# Reworking a nanobody against a bacterial anti-sigma factor antagonist

The target is an anti-sigma factor antagonist from Bacteria, a member of the protein family that helps control which genes are switched on by freeing sigma factors from their inhibitors. The sequence used here may be one domain of it.

Target sequence: MGAILNTTAFVSDKVQTNGDISVIKVKGYLDATTSEELDSKIDEMLKAKHFNIIVDLHEVEYVSSMGWGVFLSKIRDVRMNDGDLKLARMQPDVYEVYRVLEFELFLKSYDTLAEAIAGFSRNGHAIS

The site combines a loop (Y62, V63, S64) running into a helix (S65 to R76) with a second stretch from E96 to F106, mostly helical. It is largely greasy, with W68, L72, V97, V100, L101, F103, L105 and F106, but S64, S65, E96 and E102 add polar spots.

The binder is a nanobody, numbered straight along its chain rather than by an antibody scheme. Each mutant was made from the current lead, meaning the best design so far. Both the structures and the verdicts on binding are a prediction model's output; nothing was measured in the lab.

Starting nanobody: QVQLVESGGGLVQAGGSLRLSCAASGSTFSIFMMGWYRQAPGKQRDFLAVILNQGIPMYADSVKGRFTISRDNAKNTAYLQMNSLKVEDTAVYYCAAVQLYRGVDRYWGQGTQVTVSS

The predicted pose of the binder on its target:
């Protein structure tokens, strides 16, 4: 929060492949502009046949409706390719929105990256 | 602050349809995600559907395929089209507006009764 922290989110290029798993690190705010950047990054990964994706939200202070929309719109395409899009390390305020809006029905979230990575051992196209 | 008024509830036969409306006033409608919930006597309030600012809808499994959420930002109104109604859908239906500005703020309507008869 606050002007000194810059209101733009960062989409990290640090993609960690552990087998078929890719990690996108995001920083700051997922607003309309930065959500478009994240959307493009996920499209980039899908084109490169990376269908097991973790979005690391550890340094994300705020997710706008547009940011949630990216996750919710991309999950269908990812799962149609036998993958999954998993969220990890949400800060408390972001997690509260996730719970209040019942997004846990559609998106899986994990407290740690290790747990999110372990989640792929169940088969990436699981309906849950 | 936003004020929400639900309408369109009533008595309907099983298999029938109803369209609920949620009219918003007192704030810019386009900044809200809009949701529909219901509460039957003696039960917890259940999530049914949410529609994001940009129009992406999401549904609980229990109503997917039968209910459709939509919004008309020009009319400051969200809708829930309910088809193939069952007696189990009998409940008070609530709309909610959710603002994600500096946290999460939820605003509830007073509810509208839906009664589905066999």
């Amino acid at each position: 929060m606050g002007a000194i922290l810059n209101t733009t989110a960062f989409v990290s290029d640090k993609v960690q492949t552990n087998g078929d798993i890719s990690v996108i690190k995001v920083k700051g705010y997922l607003d309309a502009t930065t959500s478009e950047e994240l959307d493009s990054k996920i499209d980039e990964m899908l084109k490169a046949k990376h269908f097991n994706i973790i979005v690391d939200l550890h340094e994300v202070e705020y997710v706008s409706s547009m940011g949630w929309g990216v996750f919710l719109s991309k999950i269908r395409d990812v799962r149609m390719n036998d993958g999954d899009l998993k969220l990890a390390r949400m800060q408390p305020d972001v997690y509260e929105v996730y719970r209040v809006l019942e997004f846990e029905l559609f998106l899986k979230s994990y407290d740690t990256l290790a747990e999110a990575i372990a989640g792929f051992s169940r088969n990436g196209h699981a309906i849950s | 602050q936003v004020q929400l008024v639900e309408s369109g509830g009533g008595l309907v036969q099983a298999g029938g349809s109803l369209r609920l409306s949620c009219a918003a006033s007192g704030s810019t409608f386009s900044i809200f995600m809009m949701g529909w919930y219901r509460q039957a006597p003696g039960k917890q309030r259940d999530f049914l559907a949410v529609i994001l600012n940009q129009g992406i809808p999401m549904y609980a499994d229990s109503v997917k395929g039968r209910f459709t959420i939509s919004r008309d930002n020009a009319k400051n109104t969200a809708y829930l089209q309910m088809n193939s109604l069952k007696v189990e859908d009998t409940a008070v239906y609530y709309c909610a507006a959710v603002q994600l500005y500096r946290g999460v703020d939820r605003y509830w309507g007073q509810g509208t009764q839906v009664t589905v008869s066999s």

## L52P

Binder with L52P: a far weaker predicted hit than the current lead, which here was the starting design. L52 sits in CDR2 and packed against the target's L72. With proline there, the model couldn't settle on a placement it trusted, so there are no new contacts to read. A likely reason is that proline is smaller and stiffer, and fills the greasy spot less well. The lead stayed as it was.

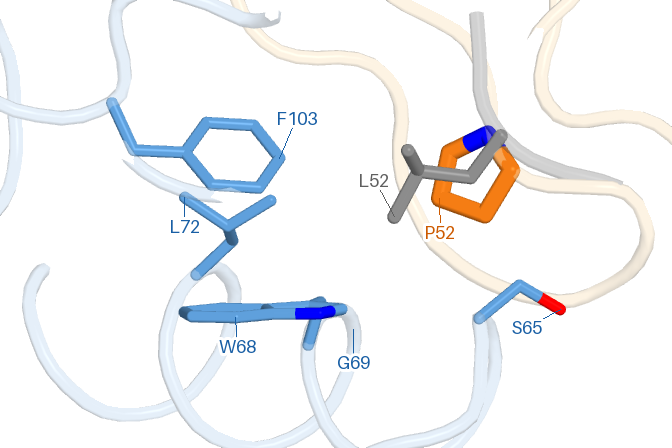
L52P in close-up, with the old side chain in gray, the new one in orange and target residues S65, W68, G69, L72 and F103 in blue. Each close-up shows one of several predicted models, with close polar atoms joined by dashes; a bond that most other predictions lack is treated as absent in the text.

## L52Y

Applied to this binder, L52Y is predicted to be strongly detrimental to binding the target. The same CDR2 leucine, resting on the target's L72, became a tyrosine, and again no trustworthy placement came out. Tyrosine is aromatic but also bulkier and carries a hydroxyl, so my inference is that size, polarity or both suit this spot poorly. The lead was kept.

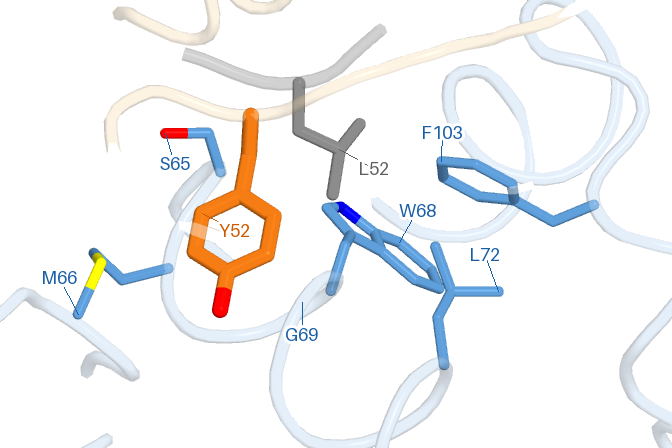
L52Y in close-up, with target residues S65, M66, W68, G69, L72 and F103.

## L100R

According to the prediction, L100R makes the binder much worse at holding the target. L100, in CDR3, packed on the target's Y62 and V97, and its backbone hydrogen-bonded to Y62. The arginine mutant gave no reliable pose. Arginine is long and charged, and putting a charge where leucine had touched V97 probably costs more than it returns. This mutation was dropped.

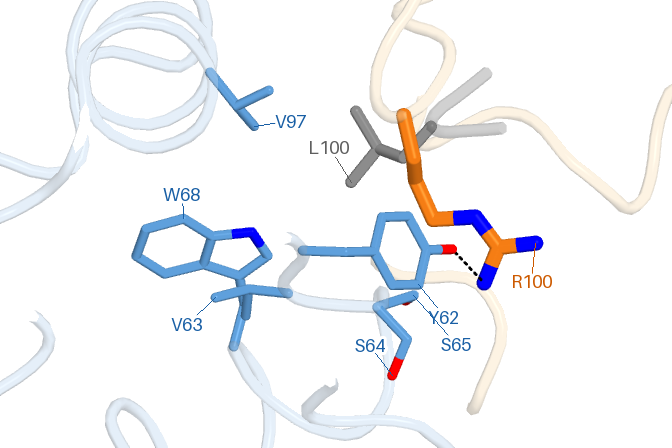
L100R in close-up, with target residues Y62, V63, S64, S65, W68 and V97.

## L52G

Binder with L52G: a far weaker predicted hit than the current lead. Glycine has no side chain, so whatever L52 offered the target's L72 was simply removed. The model again failed to commit to a pose. The plain inference is that the binder needs greasy bulk here. The lead still carried L52.

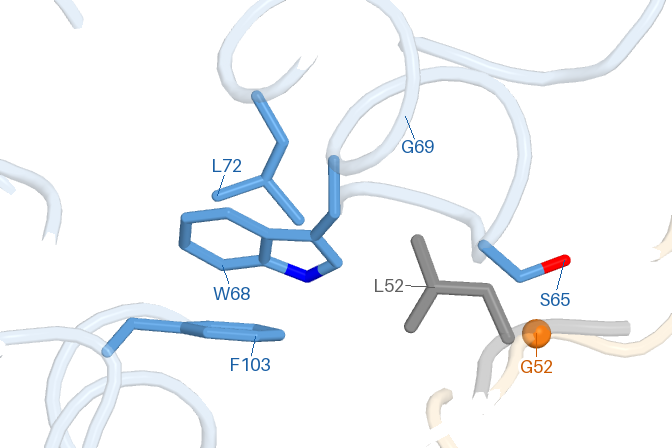
L52G in close-up, with target residues S65, W68, G69, L72 and F103.

## M58W

Applied to this binder, M58W is predicted to be detrimental to binding the target. M58, also in CDR2, packed on the target's L72 and F106. Tryptophan is greasy too, so lost hydrophobicity is a poor explanation; its larger, rigid ring system may not fit where flexible methionine did. No dependable pose was available to check that. The lead didn't change.

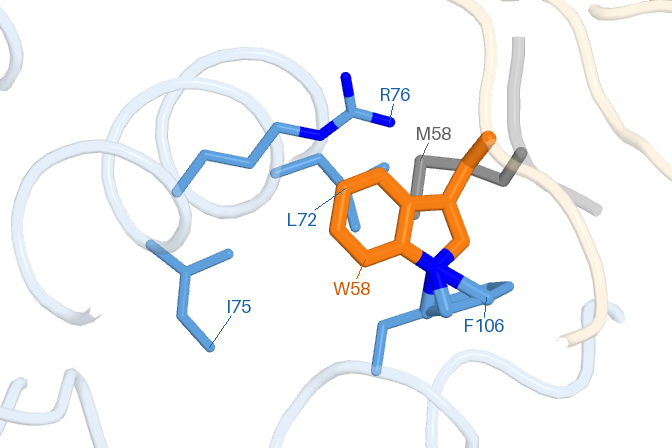
M58W in close-up, with target residues L72, I75, R76 and F106.

## L100I

According to the prediction, L100I makes the binder better at holding the target. Isoleucine kept the packing on the target's Y62 and V97, although the backbone hydrogen bond to Y62 no longer appeared. Isoleucine is as greasy as leucine but branched closer to the backbone, which may suit this spot better; the contacts alone don't show why it gained. L100I was carried forward, and the mutant became the current lead.

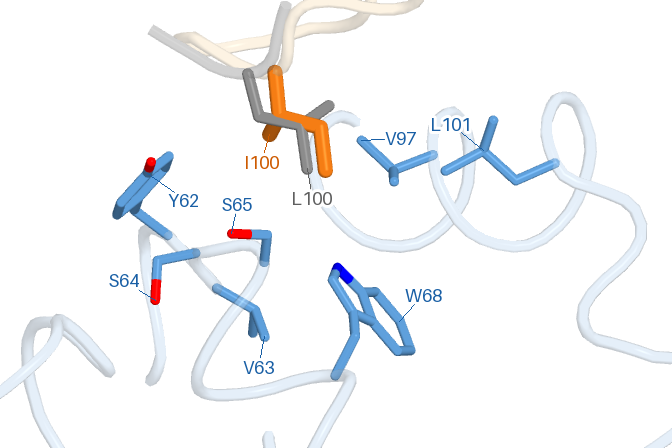
L100I in close-up, with target residues Y62, V63, S64, S65, W68, V97 and L101.

## G103S

Binder with G103S: a weaker predicted hit than the current lead. G103, in CDR3, had only grazed the target's D93, E96 and V97, and the serine made no steady contact at all. Nearby, V104 lost its packing on E96, while I100 picked up L101. One reading is that even a small added side chain disturbs this part of the loop. G103 stayed.

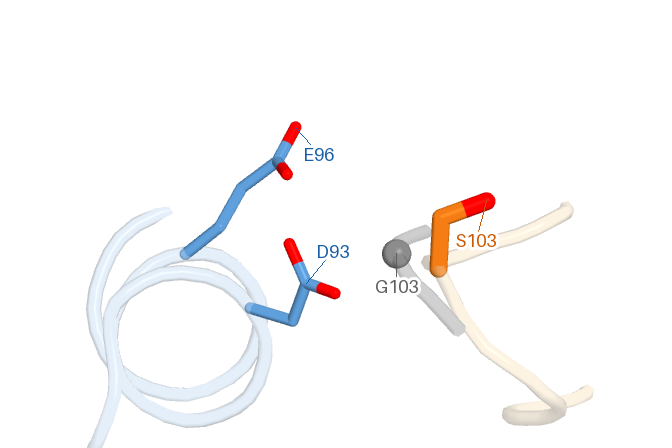
G103S in close-up, with target residues D93 and E96.

## I56T

Applied to this binder, I56T is predicted to be detrimental to binding the target. In CDR2, I56 packed on the target's G69; the threonine packed on S73 instead. Over in CDR3, V104 lost E96 and V97, though I100 gained L101. Threonine is smaller and more polar than isoleucine, so a weaker greasy contact is a reasonable suspicion. The lead kept I56.

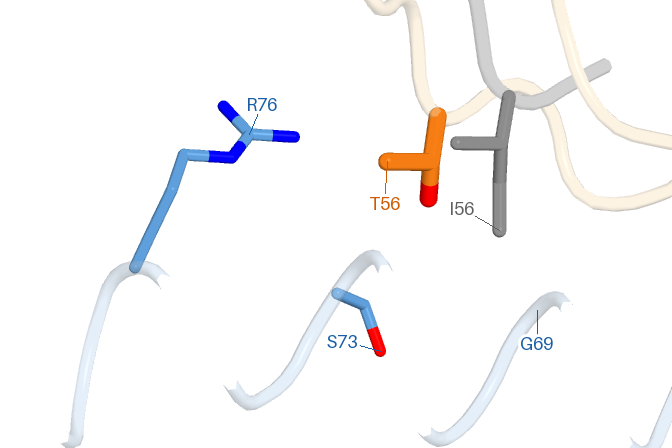
I56T in close-up, with target residues G69, S73 and R76.

## R106G

According to the prediction, R106G makes the binder much worse at holding the target. The side chain of R106, near the end of CDR3, hydrogen-bonded to the backbone of the target's V100. Glycine has no side chain to do that, and the model lost confidence in the pose. Losing that bond is the likeliest cause. R106 was retained.

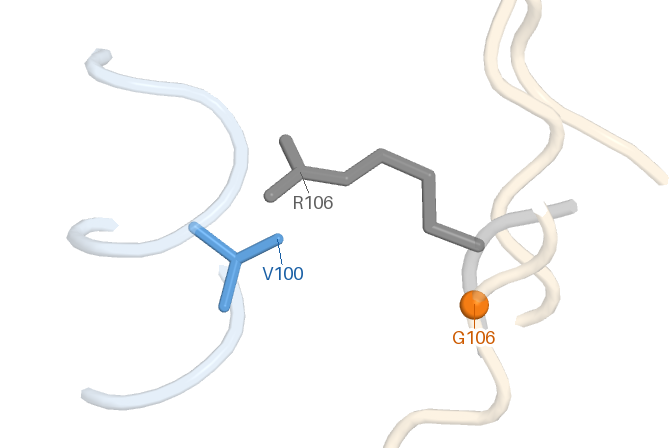
R106G in close-up, with target residue V100.

## R102L

Binder with R102L: a stronger predicted hit than the current lead. R102, in CDR3, had hydrogen-bonded to the target's Y29, and the leucine replacing it touched nothing steadily. Elsewhere, L52 gained packing on F103 and I100 gained S64. The benefit therefore seems to come from those shifts rather than from leucine itself, though the contacts can't prove it. R102L was carried forward alongside L100I.

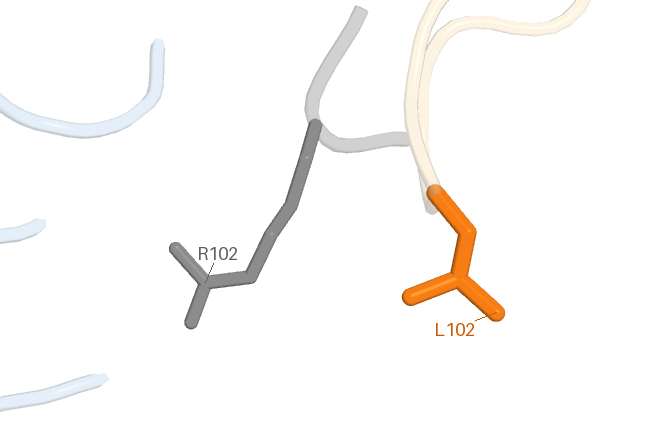
R102L in close-up, with the old binder laid onto the new pose; no target residue is close enough to be drawn.

## L52T/M58L

Applied to this binder, L52T/M58L is predicted to be strongly detrimental to binding the target. In the lead, L52 packed on the target's W68, L72 and F103, and M58 on L72 and F106. T52 kept L72 and touched G69, but lost W68 and F103; L58 held both of its partners. The whole pose also shifted: M33 traded L101 for F103, F47 lost E102 and N53 lost its hydrogen bond to S65. Threonine's smaller, more polar side chain is a plausible culprit, but the two mutations were never separated. Neither was kept.

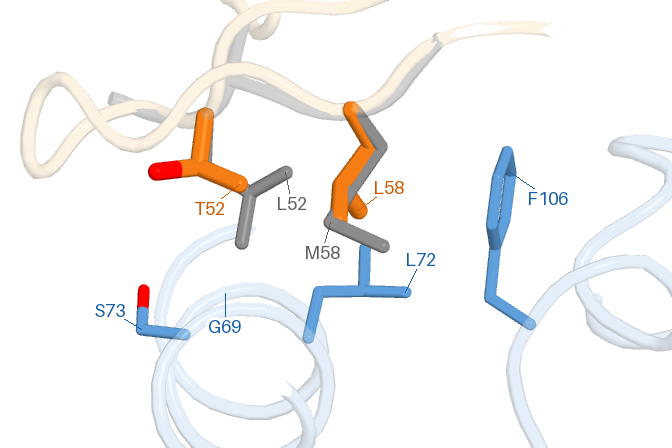
L52T/M58L in close-up, with the old binder laid onto the new pose and target residues G69, L72, S73 and F106.

## N53P

According to the prediction, N53P makes the binder much worse at holding the target. N53, in CDR2, both hydrogen-bonded to and packed on the target's S65. Proline kept the packing but lost the hydrogen bond. Its neighbor Q54 also lost its hydrogen bonds to S65, side chain and backbone alike, and L52 came off F103. Swapping a polar side chain for a greasy one beside a serine probably explains part of the drop. The lead kept N53.

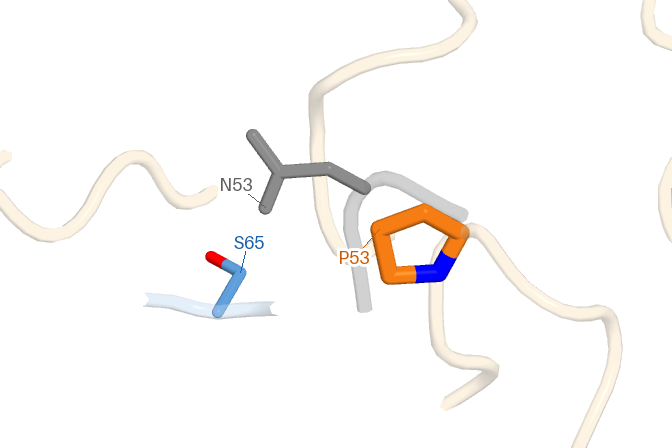
N53P in close-up, with target residue S65.

## Y59I/R106K

Binder with Y59I/R106K: a stronger predicted hit than the current lead. Y59, at the edge of CDR2, only grazed the target's F106, and isoleucine did the same. R106 had packed on V100 and hydrogen-bonded to its backbone; lysine kept the hydrogen bond without the packing. V104 also came off V97. Nothing in these contacts accounts for a gain, and the pair was tested only together, so neither mutation can take the credit. Both were carried forward.

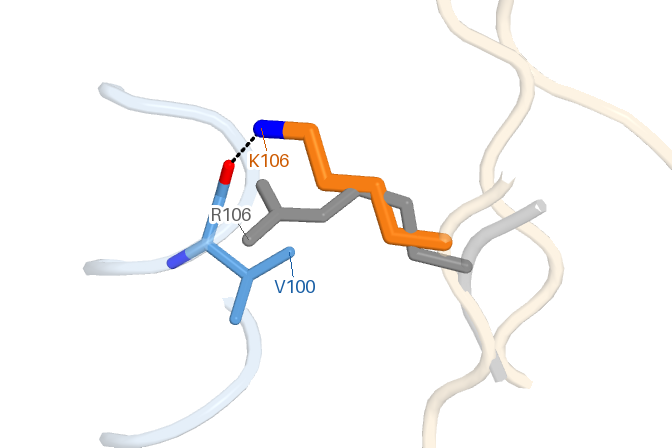
R106K in close-up, with target residue V100.

## N53L/V98A

Applied to this binder, N53L/V98A is predicted to be detrimental to binding the target. N53 had hydrogen-bonded to the target's S65; leucine only packed on it. V98, in CDR3, had packed on V100 and L101, and the smaller alanine merely brushed L101. I100 and V104 picked up some contacts and lost others, and L52 lost W68. A lost hydrogen bond and lost greasy bulk could each contribute, but this mutant can't divide the blame. The lead stood.

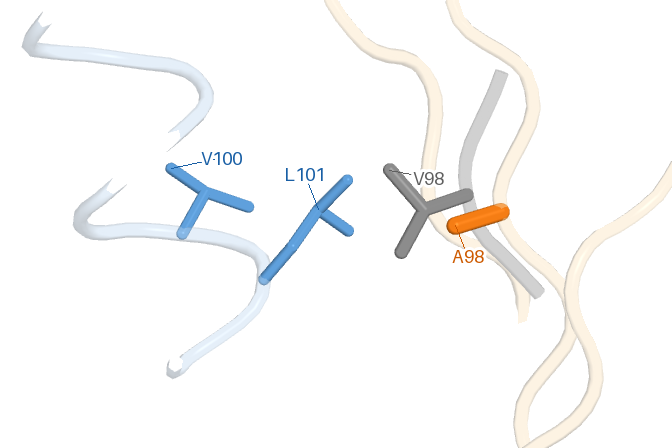
V98A in close-up, with target residues V100 and L101.

## P57A

According to the prediction, P57A makes the binder no better or worse at holding the target. P57, in CDR2, had only skimmed the target's R76, and alanine made no steady contact. With so little there to lose, a flat result is unsurprising. The lead kept its proline.

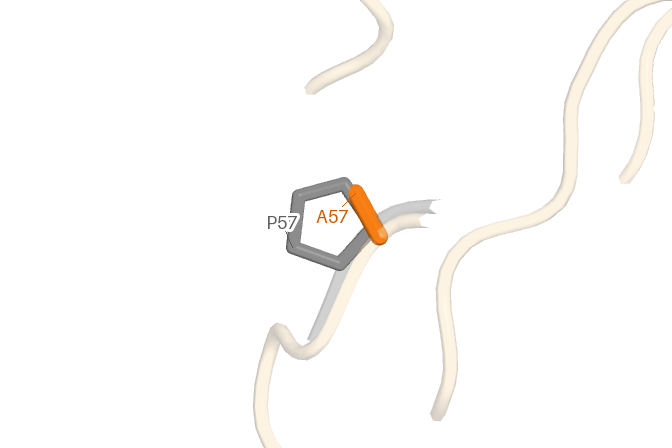
P57A in close-up; no target residue is close enough to be drawn.

## M33S/Y101G

Binder with M33S/Y101G: a weaker predicted hit than the current lead. M33, in CDR1, packed on the target's S65 and L101, and serine barely reached either. Y101, in CDR3, had only grazed Y62, and glycine still did. I100 swapped S64 for Y62 and L101. Serine is small and polar, so the lost packing at 33 is the more visible change, but the mutations weren't tested apart. Neither was adopted.

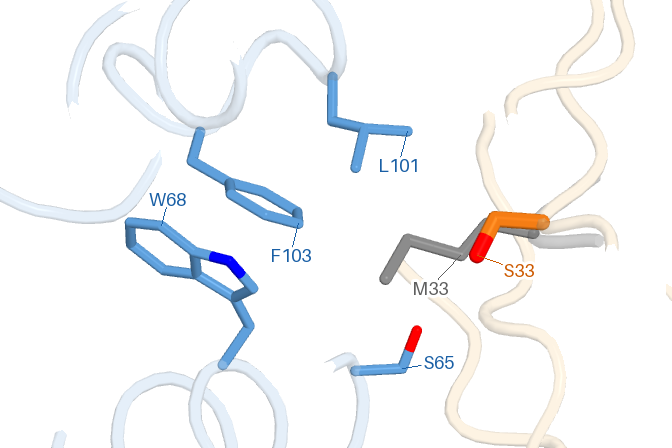
M33S in close-up, with target residues S65, W68, L101 and F103.

## The best design

The best design was the Y59I/R106K mutant, which also carries L100I and R102L. It is predicted to be a far stronger hit than the starting nanobody, with a confidently modelled interface.

Final nanobody: QVQLVESGGGLVQAGGSLRLSCAASGSTFSIFMMGWYRQAPGKQRDFLAVILNQGIPMIADSVKGRFTISRDNAKNTAYLQMNSLKVEDTAVYYCAAVQIYLGVDKYWGQGTQVTVSS

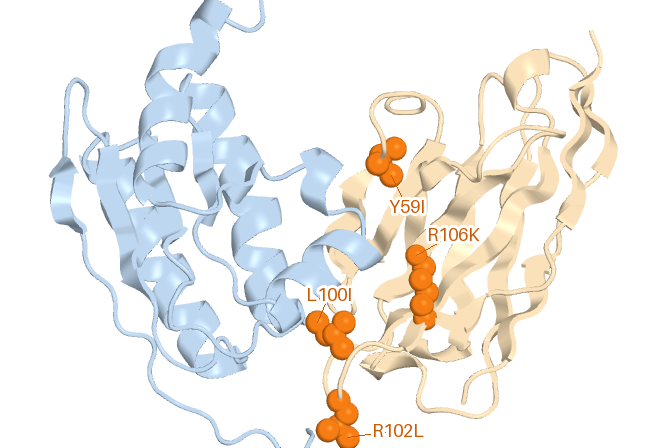
The whole final complex, with the target in pale blue, the binder in pale orange and the side chains that differ from the start as orange spheres.

## What this target wants from a binder

The predictions favor a greasy core with a few well-placed polar contacts. Position 52 is the clearest case: leucine, set among the target's W68, L72 and F103, outranked proline, tyrosine and glycine, and threonine also fell short in a double mutant. Position 58 favors methionine over tryptophan; leucine there remains unresolved. Isoleucine suits 56 better than threonine. At 100, isoleucine beat leucine and arginine did badly, so keep that spot greasy and uncharged.

M33 and V98 appear to want their hydrophobic bulk, though each was trimmed only alongside another mutation. F47 and V104 also pack on the target in the final model, but were never varied.

Two polar anchors stand out. N53 is worth keeping for its hydrogen bond to S65: proline there did badly, and leucine fared poorly as part of a pair. Its neighbor Q54 also bonds to S65 but was never mutated. At 106, a long, positively charged side chain that reaches the backbone of V100 is favored; lysine was at least tolerated, and glycine was not.

Finally, a contact isn't automatically worth having. Replacing R102 lost a hydrogen bond yet improved the prediction, while adding a side chain at G103 hurt it. Position 57 looks free to vary, at least to alanine.